Target, the anti-sigma factor antagonist from Nitrospinota bacterium: MSSSKKARDTLTPLFQANNKAIIVDLSGVSCIDSSGIATLVEGLQWSHSSQNKFRLVSLTPGVKDVFEIARLLTVFEVFDTKEEALVN

Starting antibody Fv, numbered sequentially along each chain: VH: EVQLVESGGGLIQPGGSLRLSCAASGLKFSNYGNSWVRQAPGKGLEWVSVLGGETTPLYAGSVKGRFTISRDNSKNTLYLQMNSLRAEDTAVYYCARLDDEDNDEVWGQGTTVTVSS VL: DIQMTQSPSSLSASVGDRVTITCRASQSNGIFLNWYQQKPGKAPKLLIYAANYLQSGVPSRFSGSGSGTDFTLTISSLQPEDFATYYCQQPPQEDTETFGPGTKVDIK

All structures and effects described here are computed predictions, and none has been confirmed by experiment.

## Round 1: H:N31E and L:Y53F

Two swaps come together, H:N31E in the antibody's heavy chain and L:Y53F in its light chain. H:Asn31, in CDR-H1, only grazes Glu68 (unprefixed residues are the target's), while L:Tyr53, in CDR-L2, rests against Val75. Predicted binding is reduced, so the starting design remains the parent sequence. The variant cannot be placed reliably. A new acid near Glu68 or the missing tyrosine hydroxyl could be responsible.

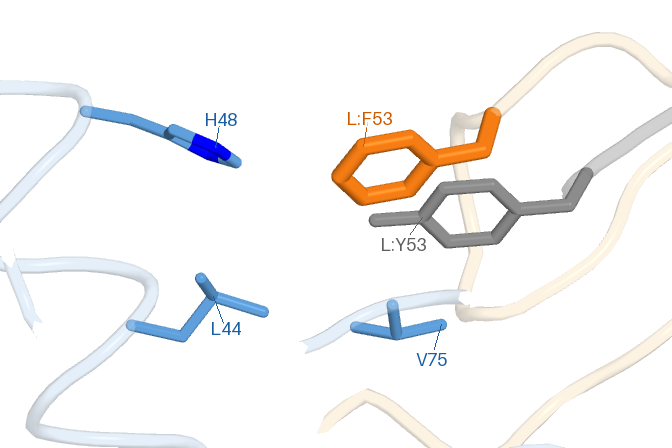
L:Y53F near Leu44, His48 and Val75, with the old side chain gray, the new one orange and target residues blue. Dashes in these pictures mark polar contacts in a single prediction; some don't hold up in repeat predictions, and the text doesn't count them.

## Round 2: H:E54K

In CDR-H2, H:Glu54 touches Pro61 and hydrogen-bonds to Asp65 through its backbone. With lysine here, predicted binding is essentially unchanged, and the parent sequence stays. H:Lys54 keeps both contacts and also leans on Asp65, but forms no salt bridge. Reversing the charge is apparently not enough.

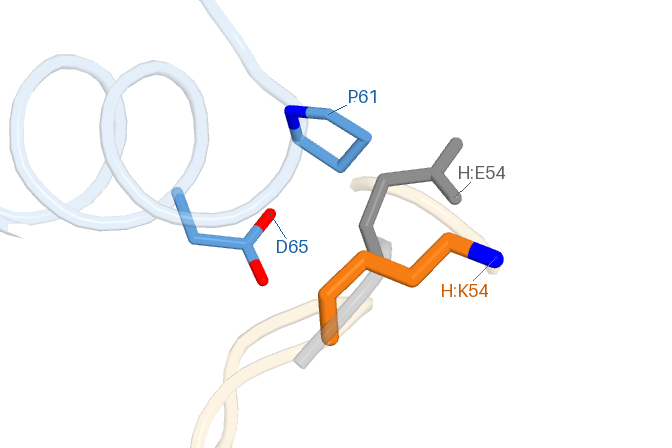
H:E54K beside Pro61 and Asp65.

## Round 3: L:N34W and L:A50T

L:Asn34 in CDR-L1 brushes Arg71, and L:Ala50 in CDR-L2 makes faint contact with Leu72 and Val75. Enlarging both reduces predicted binding, and the pair is dropped. No dependable pose emerges. Crowding around the target's Arg71 loop is plausible, though neither swap can be singled out.

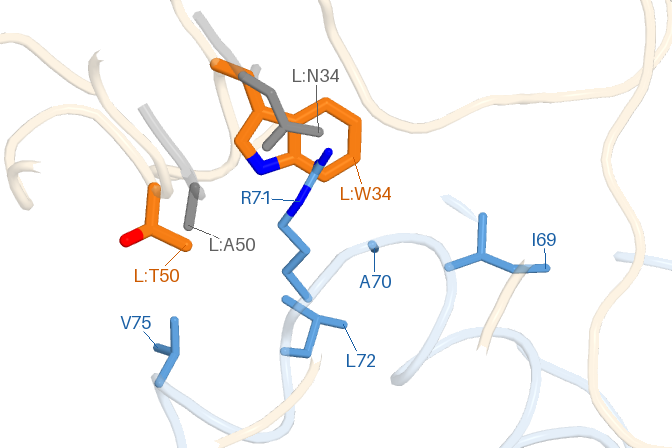
L:N34W and L:A50T with Ile69, Ala70, Arg71, Leu72 and Val75.

## Round 4: L:Y53L

L:Tyr53, which lies against Val75, now becomes leucine with nothing else altered. The result is reduced predicted binding and an uncertain pose, so tyrosine stays. Leucine would suit a valine neighbor chemically, which suggests that tyrosine's reach, flat ring or hydroxyl matters beyond simple hydrophobicity.

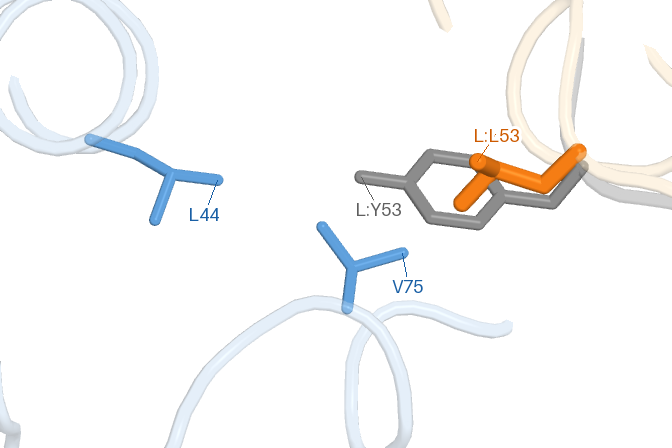
L:Y53L near Leu44 and Val75, with the variant laid onto the earlier design's pose.

## Round 5: H:T55I

H:Thr55 in CDR-H2 sits against Asp65 and makes a backbone hydrogen bond to it. Isoleucine leaves predicted binding about where it was and is not adopted. Both residues branch at the beta carbon, which may explain the tolerance, but the modelled pose is too uncertain to show what survives.

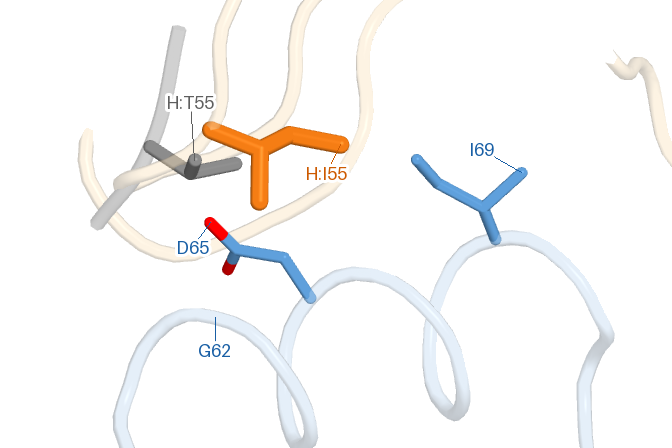
H:T55I with Gly62, Asp65 and Ile69.

## Round 6: H:E54H

Histidine replaces H:Glu54, the residue touching Pro61 and bonded through its backbone to Asp65. Predicted binding improves, and this variant becomes the parent sequence. H:His54 keeps the backbone bond, nestles against Pro61, Lys64 and Asp65, and adds a side-chain hydrogen bond to Asp65. Lysine also removed the acid without any gain, so the benefit probably comes from a compact ring that holds a donor in the right place.

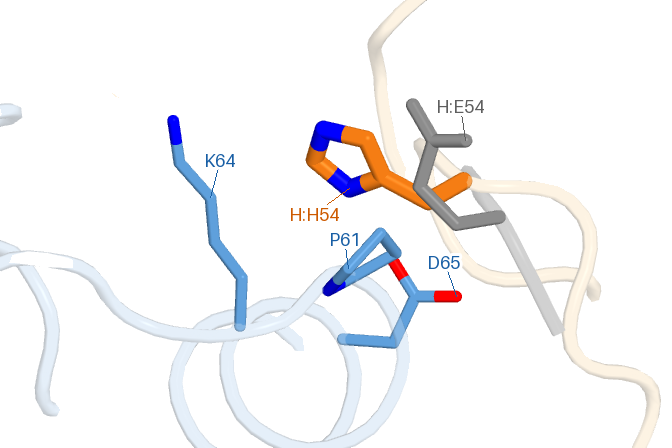
H:E54H among Pro61, Lys64 and Asp65.

## Round 7: L:N34F

L:Asn34, at the edge of Arg71, is swapped alone for phenylalanine. Predicted binding is reduced, no trustworthy pose is found, and the swap is discarded. Together with the tryptophan in round 3, this suggests that the position lacks room for an aromatic ring or needs its polar amide.

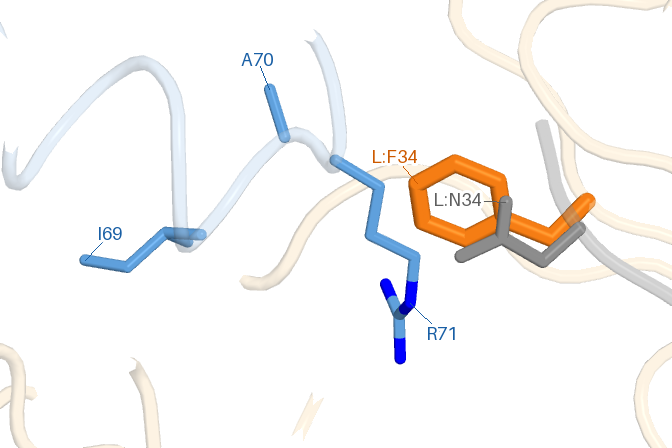
L:N34F near Ile69, Ala70 and Arg71.

## Round 8: L:F32L

In the parent sequence, L:Phe32 of CDR-L1 contacts the hydrophobic pair Val41 and Leu72. Leucine brings improved predicted binding and is carried forward. L:Leu32 keeps Val41 and gives up Leu72, while contacts appear elsewhere: L:Ile31 meets Ile37, H:Leu98 meets Ile69, and H:Asn103 hydrogen-bonds to Thr74. The smaller side chain may let both chains settle more closely onto the target.

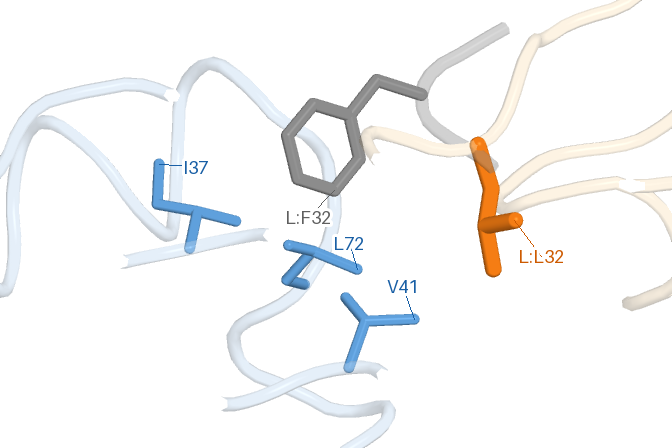
L:F32L with Ile37, Val41 and Leu72.

## Round 9: H:G33V

H:Gly33 in CDR-H1 makes a backbone hydrogen bond to Glu68. Giving it a valine side chain leaves predicted binding effectively unchanged, so glycine is retained. H:Val33 touches Glu68 and Ile69 but loses the bond, and H:Leu98 shifts from Ile69 to Arg71. The gains and losses seem to cancel.

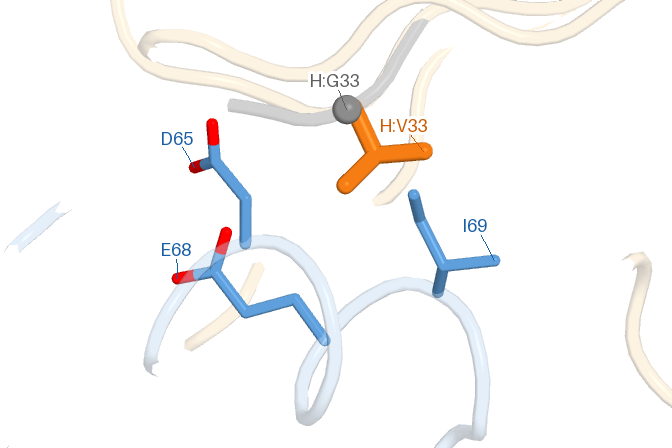
H:G33V beside Asp65, Glu68 and Ile69.

## Round 10: H:D99N and L:P91D

H:Asp99 in CDR-H3 only skims Glu68 in this parent sequence, and L:Pro91 in CDR-L3 rests on Ala70. The double swap reduces predicted binding and is set aside. Both new residues engage Arg71, H:Asn99 by a hydrogen bond and L:Asp91 by a salt bridge. However, the bonds from H:Gly33 to Glu68 and from H:Asn103 to Thr74 disappear. Those losses, or the loss of proline's rigidity, may outweigh the attractive new pairings.

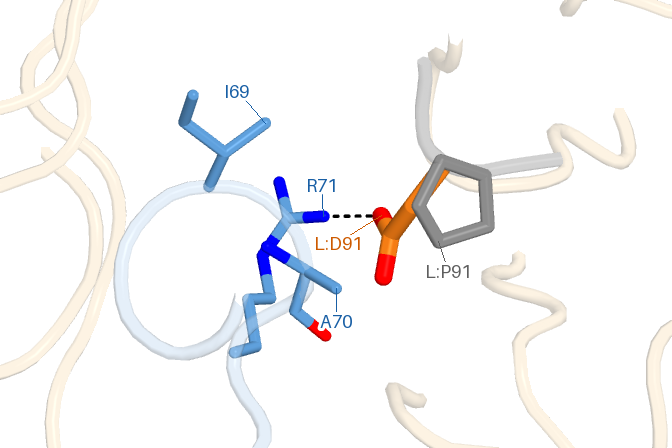
L:P91D with Ile69, Ala70 and Arg71.

## Round 11: H:N103L

H:Asn103 in CDR-H3 touches Thr74 and hydrogen-bonds to it. Leucine makes no real difference to predicted binding, and the parent sequence stands. H:Leu103 still touches Thr74 and gains a backbone hydrogen bond to Arg71, although contacts with Ile37 and Ile69 lapse elsewhere. The asparagine's bond looks replaceable.

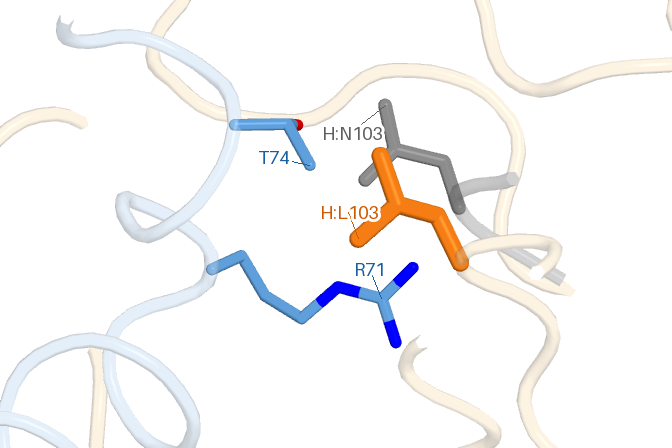
H:N103L near Arg71 and Thr74.

## Round 12: H:D99T

H:Asp99, in marginal contact with Glu68, becomes threonine. Predicted binding is roughly unchanged, and aspartate stays. H:Thr99 sits more fully against Glu68, yet removing a negative charge beside that acid earns nothing, which suggests that any repulsion here is mild.

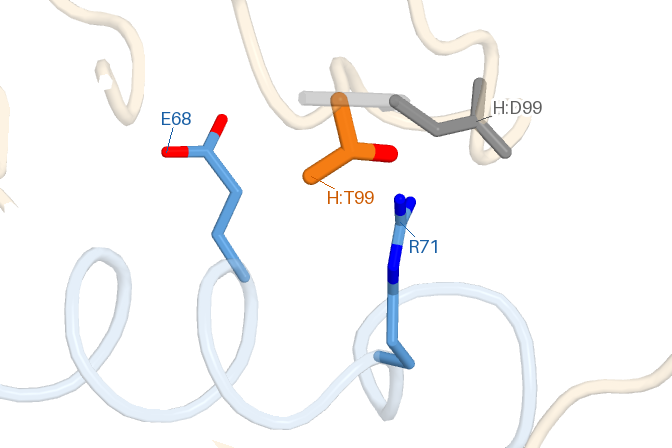
H:D99T with Glu68 and Arg71.

## Round 13: L:I31R

L:Ile31 in CDR-L1 lies against Ser34 and Ile37 on a target helix. With arginine in its place, predicted binding is reduced, so isoleucine is kept. L:Arg31 reaches to Val41 instead, and L:Leu32 moves off Val41 toward Ile37 and Leu72. A long, charged side chain is probably a poor match for this largely nonpolar patch.

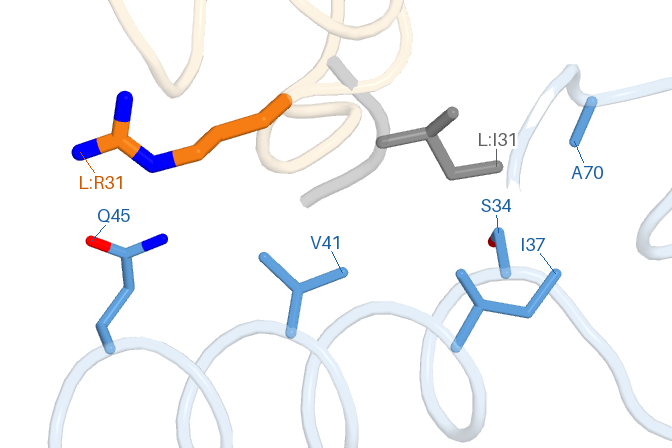
L:I31R with Ser34, Ile37, Val41, Gln45 and Ala70.

## Round 14: H:G53K and L:A50Y

H:Gly53 in CDR-H2 bonds to Asp65 through its backbone, and L:Ala50 lightly touches Arg71, Leu72 and Val75. Predicted binding is sharply reduced, and neither swap is kept. The complex cannot be modelled with confidence. Both swaps put large side chains where very small ones approach the target, so either could obstruct the fit.

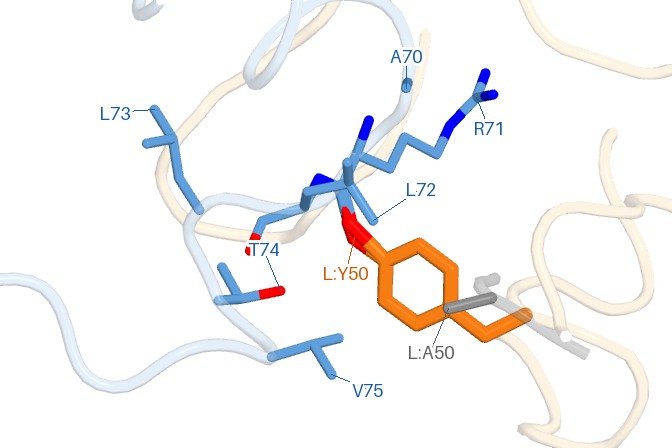
L:A50Y beside the target stretch from Ala70 to Val75.

## Round 15: H:K28T and H:L98I

H:Lys28 in CDR-H1 has no consistent target contact, whereas H:Leu98 in CDR-H3 touches Ile69. Together the swaps improve predicted binding, and both enter the parent sequence. H:Thr28 stays clear of the target, while H:Ile98 lies against Glu68 and Arg71. H:Asp100 gains a backbone hydrogen bond to Glu68 and contact with Arg71, although H:Asn103 loses its bond to Thr74 and H:Asp99 comes close to the like-charged Glu68. Isoleucine's branching may reposition CDR-H3, but a contribution from H:K28T cannot be excluded.

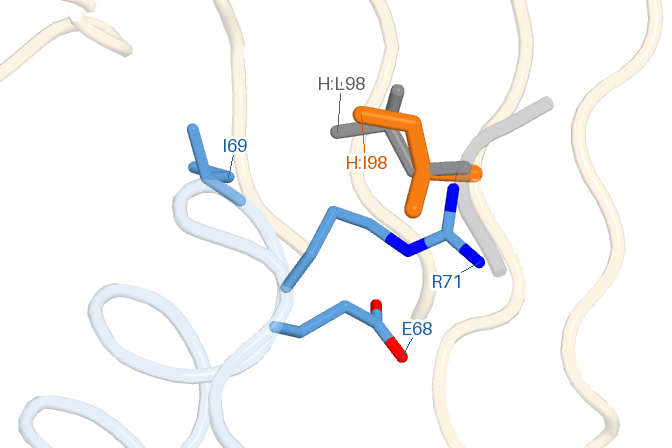
H:L98I with Glu68, Ile69 and Arg71.

## Round 16: H:G33V and H:L58Y

H:Gly33, backbone-bonded to Glu68, changes along with H:Leu58, a CDR-H2 residue without a regular target partner. This combination reduces predicted binding and is not retained. H:Val33 touches Glu68 and Ile69, and H:Tyr58 also reaches Ile69. H:Asp100, though, loses its backbone bond to Glu68 and its contact with Arg71, and its charge now sits near Glu68. The added contacts may not repay that disturbance to CDR-H3.

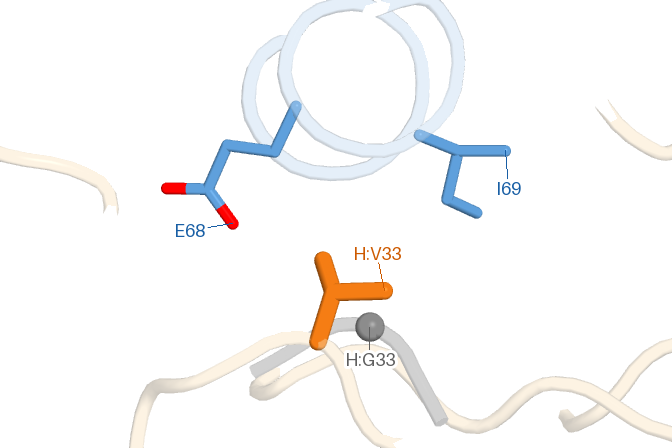
H:G33V beside Glu68 and Ile69.

## Round 17: H:T55Y

H:Thr55 now fits against Gly62 and Asp65, with its backbone bonded to Asp65. Under tyrosine, predicted binding is reduced, so threonine remains. H:Tyr55 keeps only the backbone bond. Arg71 gains light-chain contacts but loses H:Ile98, and H:Asp100 lets go of Glu68. Since isoleucine was tolerated earlier, the ring is probably too bulky for this spot on the helix.

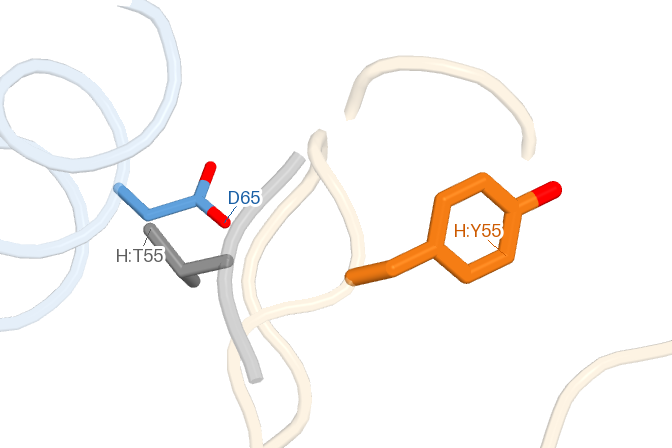
H:T55Y beside Asp65, with the old binder laid onto the new pose.

## Round 18: H:G33V and L:E97D

The swap at H:Gly33, Glu68's backbone partner, is paired with shortening L:Glu97, a CDR-L3 residue that has no lasting target contact. Reduced predicted binding leaves the parent sequence in place. L:Asp97 stays off the target, H:Val33 touches Glu68 and Ile69, and H:Asp100 loses the same contacts as in round 16. Valine, neutral in round 9, may conflict with the newer CDR-H3 arrangement, although it is never tested alone in this background.

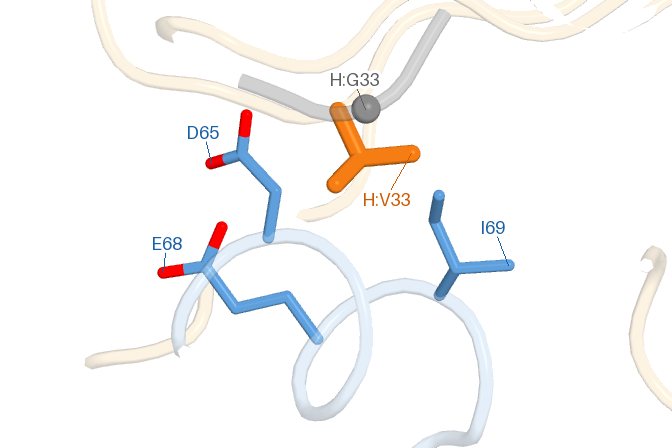
H:G33V with Asp65, Glu68 and Ile69.

## The final design

The best design is the parent sequence from round 15, carrying H:K28T, H:E54H, H:L98I and L:F32L. Its predicted binding is greatly improved over the start, and its interface is modelled with moderate confidence.

Final sequence: VH: EVQLVESGGGLIQPGGSLRLSCAASGLTFSNYGNSWVRQAPGKGLEWVSVLGGHTTPLYAGSVKGRFTISRDNSKNTLYLQMNSLRAEDTAVYYCARIDDEDNDEVWGQGTTVTVSS VL: DIQMTQSPSSLSASVGDRVTITCRASQSNGILLNWYQQKPGKAPKLLIYAANYLQSGVPSRFSGSGSGTDFTLTISSLQPEDFATYYCQQPPQEDTETFGPGTKVDIK

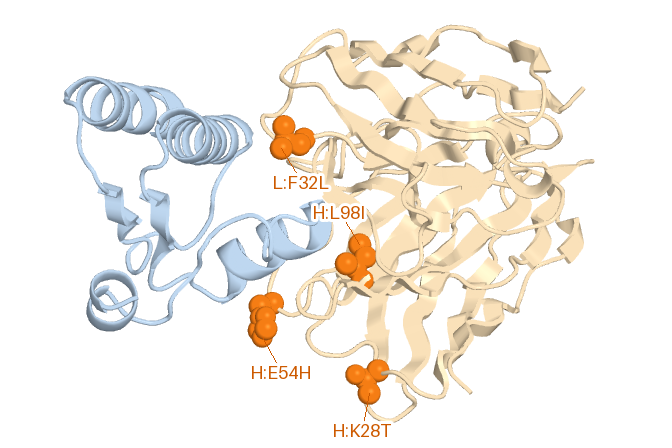
The whole final complex, with the target pale blue, the binder pale orange and the side chains that differ from the start shown as orange spheres.

The predictions favor a close fit along the target's helix from Pro61 to Ala70. Asp65 takes backbone hydrogen bonds from H:Gly53, H:His54 and H:Thr55, with a compact ring donor preferred at H:54 and a modest, branched side chain at H:55. Glu68 bonds to the backbones of H:Gly33 and H:Asp100, while H:Val50, L:Pro91 and L:Pro92 give Ile69 and Ala70 nonpolar cover.

In the following loop, Arg71 is held by salt bridges from H:Asp100 and H:Glu105 and flanked by H:Ile98 and L:Tyr49. Nearby, H:Glu101 pairs with Lys64. Val75 favors tyrosine at L:53, and Ile37 and Val41 favor medium aliphatic side chains at L:31 and L:32.

The predictions argue against aromatic rings at L:34 and H:55, arginine at L:31 and leucine at L:53. Less certainly, because the evidence comes from paired swaps, they discourage enlarging H:Gly33, H:Gly53 or L:Ala50, or replacing L:Pro91. Against this target, an extra contact appears worthwhile only when the existing backbone bonds and the fit around Arg71 survive it.